Researcher: The target is a ketosteroid isomerase-like enzyme from Alphaproteobacteria, possibly just one domain of it: MRLIRRAALAALLALTGSCSAAPSATEAIERLAHDTYVAAINSNDADTLLADLTDDVVYQAPGAPEVVGKAAVGEWVRSYLATYRTKWEKTSLGFTVAGDWAFERYTYKVADTDKVTGTVITDVGKGINVFRKGKDGKWRVALDGWSSDRPVS

The starting design is an 89-residue minibinder: DELDRLFRLYMPDVDPELARAARRTVRRLKEEGLSPREAKERFKEFLRGYPDASFEDIRRVFSFFRDLFGGSPEFRYALPSIILEVKRR

Predicted structure:
């Protein structure tokens, strides 16, 4: 009985020792910032998405000039969501925190359904997100720059 | 033909003058053999001729152009930026 209890305790300590695999502060920030933004995009609600952006946010979409500032990005987002019901899958490939800033390299898959015809248009690609921690402690998107992996035709 | 098919899909609720102009324009542009980038620039030029067009009509005309020029990444994300550029003035 004492040997079995010692073996069970050792196994429990080994399982509790794997608590060293608990997420780092960086991993916790990544999970929150990445997942919040993806959920905000997939809400298909402009106000939800804009609430996750900084006031000086920049969008750099494929094949277009950059869009600077929350007002202009807001018009961009409203136009996009008025045209499409969007579904994004984003995968983080690297996330780095430096003080109140963070940046993420990601890949994506997107399916956009045209709201008039139901035609589904897909894309795959990669991008960079920059996040900034506000005075309220919340991480928001300061930049989203992406490009398609598909050839320009 | 594909132009006529897409016209019937996107244009029924569009202002008739705008719809007819879009159809004529796309027919002409298809004969020119434009790249998606060139077609995108010609769409911006087209819209500048219709400063009073409703946003709903512009979306339908855009989707008509997009699908006729292959629905490429050049067009997919371009509408919001085009609207900002054209309507800003």
């Amino acid at each position: 009985m004492r040997l079995i209890r010692r073996a069970a305790l050792a196994a429990l300590l080994a399982l509790t020792g794997s608590c060293s695999a608990a997420p780092s502060a960086t991993e916790a920030i990544e999970r929150l910032a990445h997942d919040t933004y993806v959920a905000a995009i997939n809400s298909n609600d402009a106000d939800t998405l804009l609430a996750d952006l900084t006031d000086d946010v920049v969008y750099q979409a494929p094949g277009a000039p950059e869009v600077v500032g929350k007002a202009a990005v807001g018009e961009w987002v409203r136009s996009y969501l008025a045209t499409y019901r969007t579904k994004w899958e984003k995968t983080s490939l690297g996330f780095t925190v430096a003080g109140d800033w963070a940046f993420e390299r990601y890949t994506y898959k997107v399916a956009d359904t045209d709201k008039v015809t139901g035609t589904v248009i897909t894309d795959v690609g990669k991008g960079i997100n920059v996040f900034r921690k506000g005075k309220d402690g919340k991480w928001r998107v300061a930049l989203d720059g992406w490009s398609s992996d598909r050839p320009v035709s | 033909d594909e132009l006529d098919r897409l016209f019937r899909l996107y244009m029924p609720d569009v202002d008739p003058e705008l719809a007819r102009a879009a159809r004529r324009t796309v027919r002409r542009l298809k004969e020119e053999g434009l790249s998606p980038r060139e077609a995108k620039e010609r769409f911006k030029e087209f819209l500048r001729g219709y400063p009073d067009a409703s946003f709903e009509d512009i979306r339908r005309v855009f989707s008509f152009f997009r699908d006729l020029f292959g629905g490429s990444p050049e067009f997919r994300y371009a509408l919001p930026s085009i609207i900002l550029e054209v309507k800003r003035r």

Where does it sit?

Modeller: Binder helix 5 lies against the target's aromatic Trp76, Tyr80, Trp88 and Trp146, and reaches the strands carrying Asp112 and Asp123. Helix 4 meets target Ala82, Thr83 and Asp114, while helices 1 and 3 touch loops. Every structure and binding outcome here is computed from a model, not measured.

Researcher: In binder helix 4, Arg66 forms a salt bridge with target Asp114, hydrogen-bonds to Tyr84 and touches Ile121. In helix 5, Pro80 rests on target Trp76, Ser79 and Tyr80. Does R66Q with P80A raise binding?

Modeller: It doesn't; predicted binding falls. The mutant has no reliable placement on the target. Losing a charge pair and a packing ring could both matter, but their effects can't be separated here.

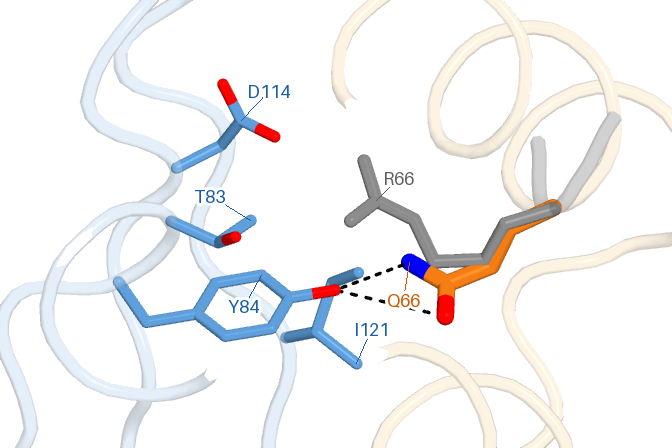
R66Q beside target Thr83, Tyr84, Asp114 and Ile121, with the old side chain gray, the new one orange and target residues blue. In every panel, a dashed line is a polar contact in that particular model; the text goes by what most predictions agree on, which may be fewer bonds.

Researcher: Binder Leu79, next to that proline, leans on target Thr83. Can I order L79S with P80N without losing binding?

Modeller: Yes, predicted binding holds steady, though the parent stays. The new serine only grazes target Ser79. Asn80 still packs against target Trp76 and Tyr80 and hydrogen-bonds to the Trp76 backbone, which may offset contacts lost around Ala82.

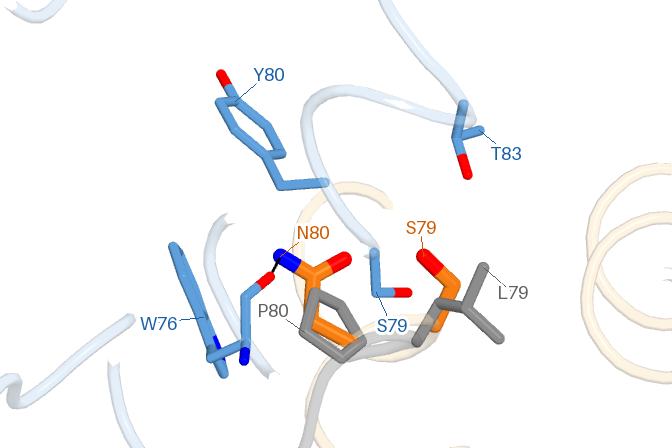
L79S and P80N with target Trp76, Ser79, Tyr80 and Thr83.

Researcher: Lys40, in binder helix 3, hydrogen-bonds to the backbone of target Gly63. Is K40P an improvement over the parent?

Modeller: No, it's predicted to be on par, and isn't kept. Proline makes no lasting target contact, suggesting that the lysine's bond is dispensable.

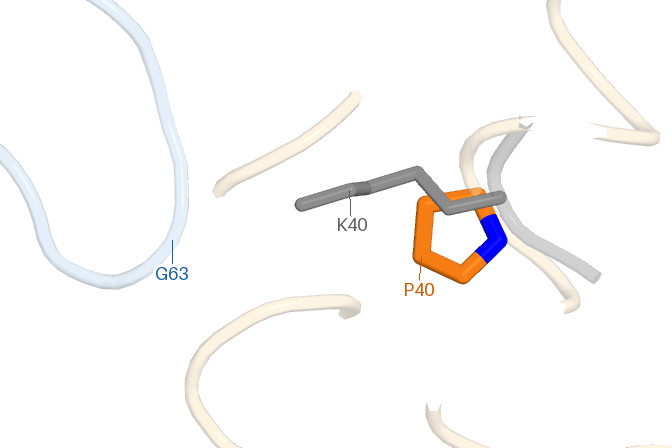
K40P near target Gly63.

Researcher: Pro73, in binder helix 5, packs against target Ser148. Tell me if P73T together with K40L compromises binding.

Modeller: It doesn't; it strengthens predicted binding, and this mutant becomes the parent. Leu40 has no stable target contact, and Thr73 only brushes target Asp123, Ser148 and Arg150. The contacts don't explain the gain, and neither mutation can be credited alone.

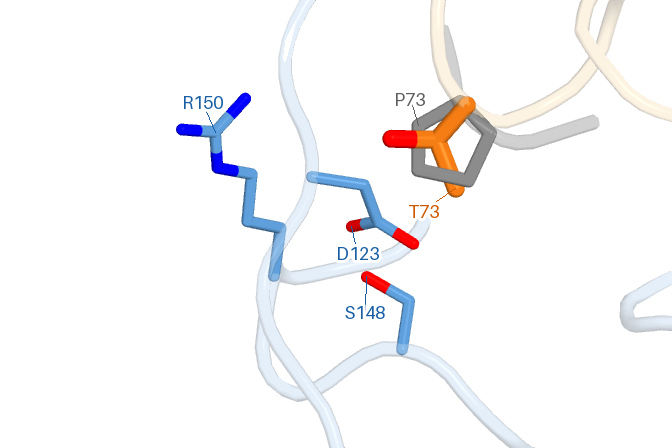
P73T among target Asp123, Ser148 and Arg150.

Researcher: In helix 5, binder Arg76 pairs with target Asp112 and hydrogen-bonds to the backbone of Ile121 and Thr122. Binder Tyr77 nestles among target Pro62, Trp76, Tyr80, Trp88 and Trp146, hydrogen-bonding to Asp123. Does R76K with Y77R bind less well than the parent?

Modeller: Yes, less well in the prediction. Lys76 keeps the salt bridge but loses the backbone bonds, and Arg77 touches only target Pro62. A flexible, charged chain is probably a poor substitute for a ring in this aromatic pocket, though the lysine may contribute too.

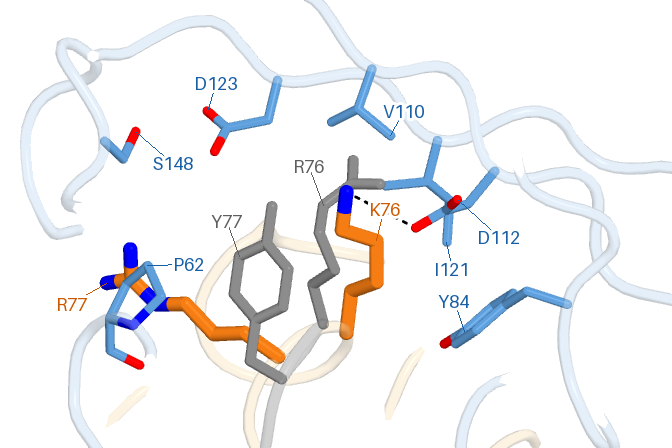
R76K and Y77R with target Pro62, Tyr84, Val110, Asp112, Ile121, Asp123 and Ser148.

Researcher: Take binder Arg76 alone, with its salt bridge and backbone bonds. Does R76Q raise binding?

Modeller: It does in the model, and the mutation is carried forward. Gln76 hydrogen-bonds to target Asp112 and packs against Ile121, while its backbone bonds to Tyr84. A shorter, neutral side chain may satisfy the aspartate without the cost of stripping water from a positive charge.

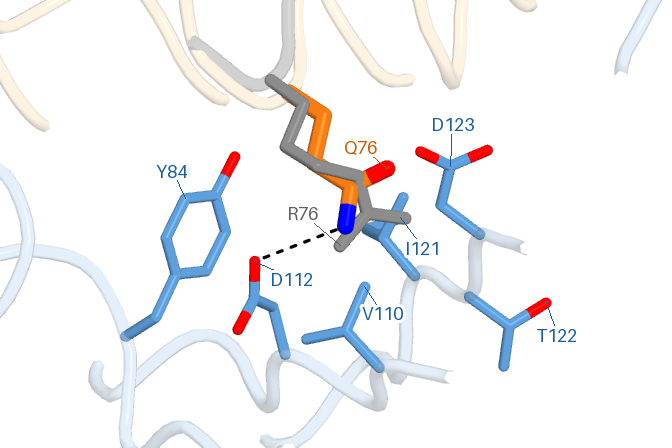
R76Q with target Tyr84, Val110, Asp112, Ile121, Thr122 and Asp123.

Researcher: Binder Pro80 still lies against target Trp76, Ser79 and Tyr80. Can I safely order P80A by itself?

Modeller: No, binding is expected to drop. Alanine reaches only target Trp76. Proline and the earlier asparagine both reach Tyr80 as well, so this position seems to need enough bulk to span both rings.

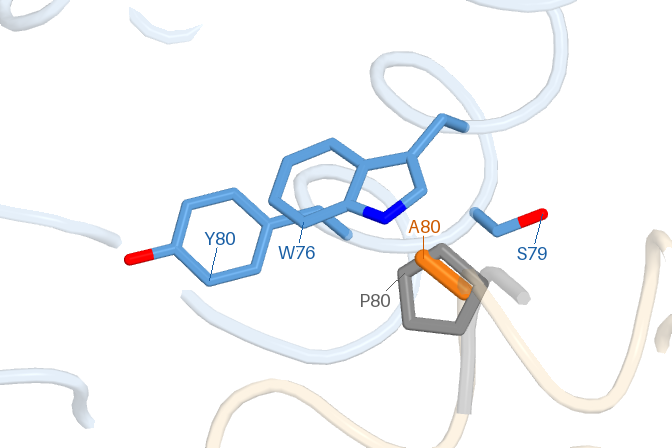
P80A against target Trp76, Ser79 and Tyr80.

Researcher: Arg59, in binder helix 4, lies over target Ala82 and Thr83 and hydrogen-bonds to the Ala82 backbone. Is R59E an improvement?

Modeller: No, it's a predicted step backward. Glutamate hardly reaches either residue. It is shorter and can't donate a hydrogen bond, and its negative charge probably suits the exposed carbonyls at the end of this target helix poorly.

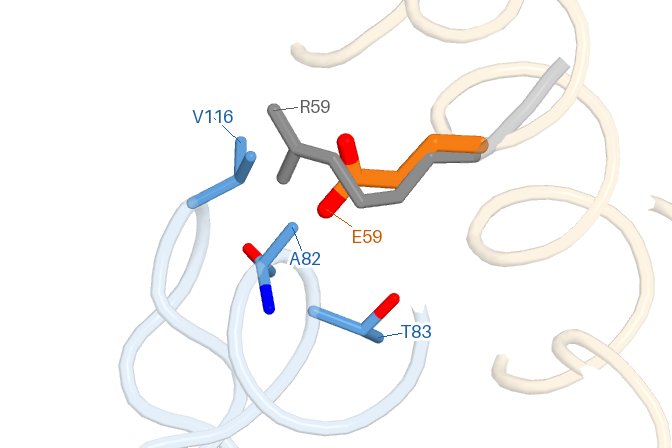
R59E near target Ala82, Thr83 and Val116.

Researcher: Tyr10, in binder helix 1, touches target Asp114, Val116 and Thr117, and hydrogen-bonds to that threonine. Does Y10N compromise binding?

Modeller: No, predicted binding is intact, and the parent is unchanged. Asn10 just skims target Thr117, while binder Asp67 gains a hydrogen bond to target Thr119. The tyrosine's contacts may be minor or easily replaced.

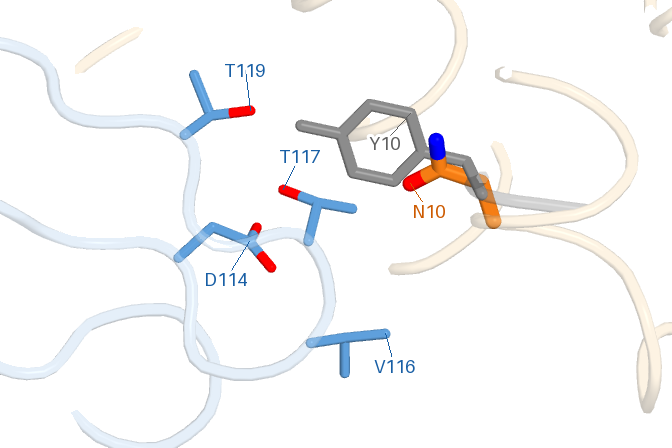
Y10N beside target Asp114, Val116, Thr117 and Thr119.

Researcher: In the parent, helix 4's Asp67 lightly touches target Thr119, and helix 5's Leu84 packs against target Val67, Glu75 and Trp76. Does D67W with L84V bind less well?

Modeller: Yes, far less well by prediction. The new tryptophan finds no lasting contact, and the shorter valine no longer reaches target Val67. Lost hydrophobic packing, valine's poor fit in helices and an unpartnered bulky ring could all contribute.

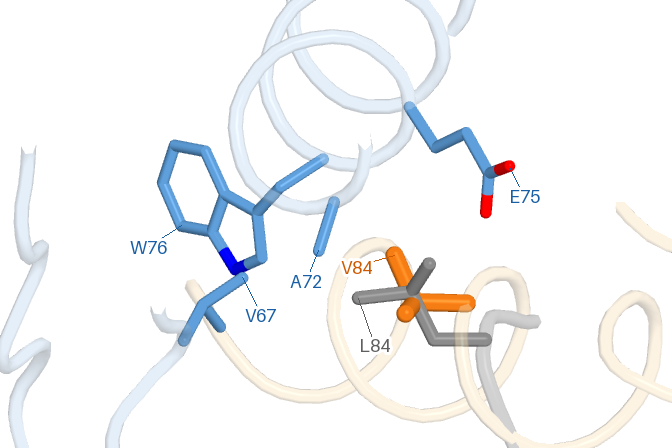
L84V with target Val67, Ala72, Glu75 and Trp76.

Researcher: Binder Arg66 still bridges to target Asp114, and binder Leu79 now only grazes target Thr83. Say whether R66E with L79Q raises binding.

Modeller: It doesn't; it lowers predicted binding. Gln79 gains hydrogen bonds to target Ser79 and Thr83, and Glu66 keeps the bond to Tyr84. But the glutamate puts a negative charge beside target Asp114, and that repulsion is the likelier cause.

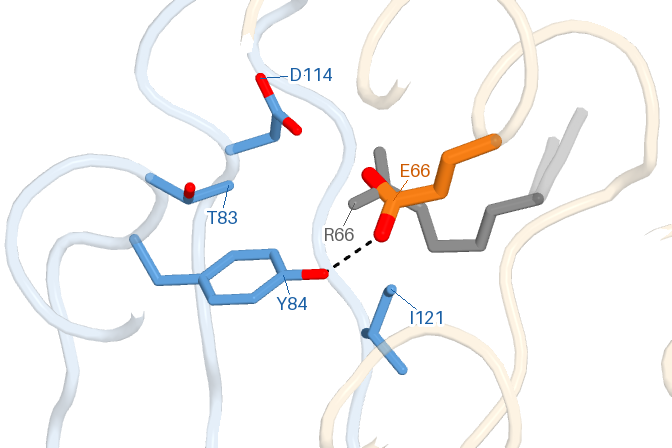
R66E with target Thr83, Tyr84, Asp114 and Ile121.

Researcher: Phe62, in binder helix 4, brushes target Tyr84, which Arg66 hydrogen-bonds to. Can I order F62N with R66K without worrying about binding?

Modeller: No, the model expects a large drop. Lys66 touches target Ile121 but loses both the Asp114 salt bridge and the Tyr84 bond, so charge alone may not replace arginine's reach and branched tip. Asn62 remains marginal at the interface, though losing the phenylalanine could also loosen the binder's fold.

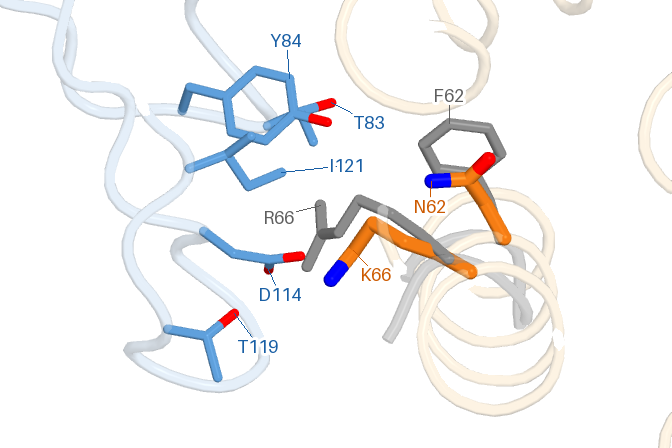
F62N and R66K with target Thr83, Tyr84, Asp114, Thr119 and Ile121.

Researcher: Pro36, in binder helix 3, makes slight contact with target Ser153, and binder Gln76 hydrogen-bonds to target Asp112. Is P36L with Q76R an improvement?

Modeller: No, it's a large step backward in the prediction. Leu36 packs against target Ser153, and Arg76 regains its salt bridge and backbone bonds, but hydrogen bonds to target Ala82, Asp114 and Thr117 disappear elsewhere. This fits the earlier preference for glutamine, although the leucine may share the blame.

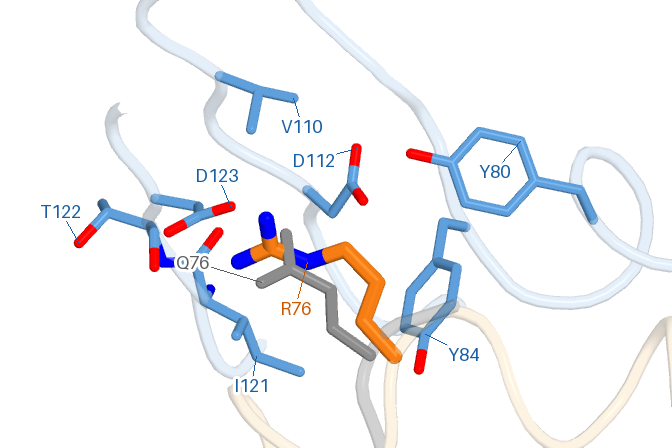
Q76R with target Tyr80, Tyr84, Val110, Asp112, Ile121, Thr122 and Asp123.

Researcher: Binder Thr73 rests on target Asp123, near Gln76 and its bond to Asp112. Tell me if T73R with Q76R compromises binding.

Modeller: Yes, predicted binding is severely compromised. Arg76 again pairs with target Asp112, while Arg73 lies against target Arg150, a like charge. Binder Tyr77 loses hold of target Trp88 and Asp123, so the long side chains may be crowding it out of position.

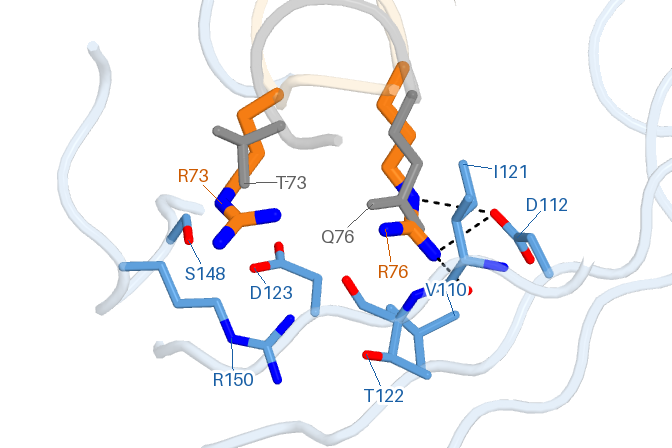
T73R and Q76R with target Val110, Asp112, Ile121, Thr122, Asp123, Ser148 and Arg150.

Researcher: Back at binder Arg59, over target Ala82 and Thr83, does R59Y bind less well than the parent?

Modeller: Yes, it's predicted to bind much less well, and the model can't place it with confidence. Taken with the glutamate result, this suggests the spot prefers a long, flexible, positive side chain to an acid or a rigid ring.

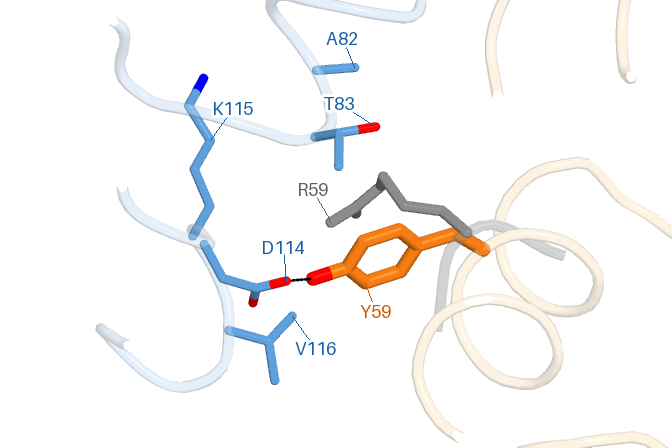
R59Y near target Ala82, Thr83, Asp114, Lys115 and Val116.

Researcher: Binder Tyr10 still touches target Asp114, Val116 and Thr117. Does Y10E raise binding?

Modeller: It doesn't; predicted binding is flat, so tyrosine stays. Glu10 makes no persistent contact, while binder Asp67 picks up hydrogen bonds to target Thr117 and Thr119. As with asparagine, that aspartate may be compensating.

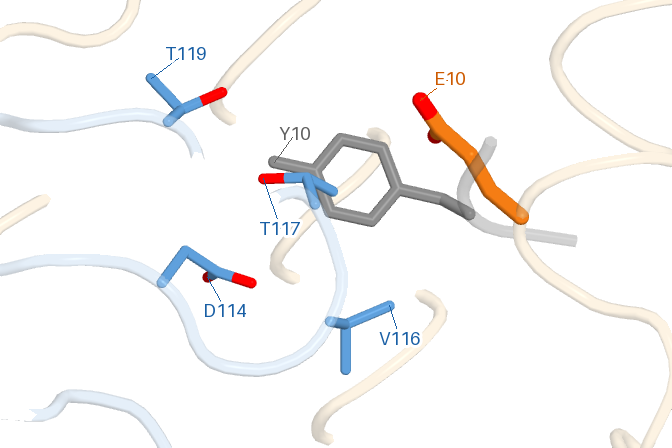
Y10E beside target Asp114, Val116, Thr117 and Thr119.

Researcher: Gly71, in the binder loop before helix 5, has no regular target contact, and Thr73 sits on target Asp123. Can I order G71A with T73P without losing binding?

Modeller: Yes, binding is predicted to improve, and both are kept. Ala71 adds a methyl group against target Ile121, and the restored Pro73 packs against Ser148 and Arg150. Both may also stiffen the approach to helix 5, but their shares can't be separated.

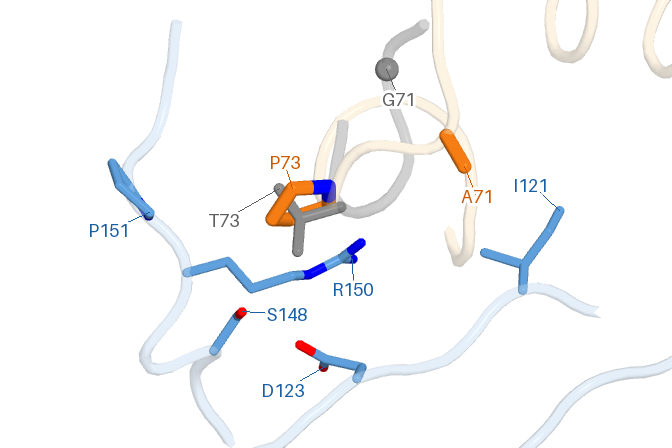
G71A and T73P with target Ile121, Asp123, Ser148, Arg150 and Pro151.

Researcher: Which design is best overall?

Modeller: That last mutant, which differs from the start by K40L, G71A and R76Q. It has a confidently modelled interface and far better predicted binding than the starting design: DELDRLFRLYMPDVDPELARAARRTVRRLKEEGLSPREALERFKEFLRGYPDASFEDIRRVFSFFRDLFGASPEFQYALPSIILEVKRR

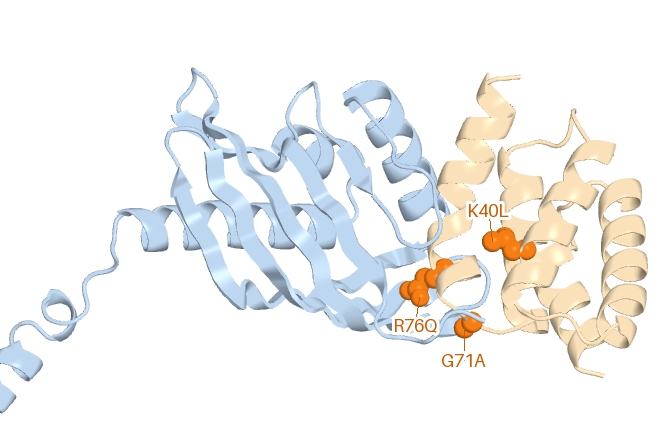
The final complex, with the target pale blue, the binder pale orange and side chains that differ from the start as orange spheres.

Researcher: So what does this target want from a binder?

Modeller: The predictions favor an interface carried by helices 4 and 5. On helix 5, they favor Tyr77 in the target's aromatic pocket, a residue such as Pro80 spanning target Trp76 and Tyr80, and Leu84 reaching target Val67. Binder position 76 does best with neutral glutamine facing target Asp112, the only improvement isolated to a single mutation. Compact Ala71 and Pro73 suit the surface around target Ile121 and Ser148.

On helix 4, they favor Arg59 over target Ala82 and Thr83, and Arg66 between target Tyr84 and Asp114. The support for binder Arg66, Tyr77 and Leu84 comes from paired mutations, so it is less certain. Binder positions 10 and 40 appear tolerant.

The predictions argue against alanine at binder position 80, glutamate or tyrosine at 59, and arginine at 76 despite its salt bridge. More tentatively, they discourage an acid beside target Asp114, arginine beside target Arg150, and a charged chain in the aromatic pocket.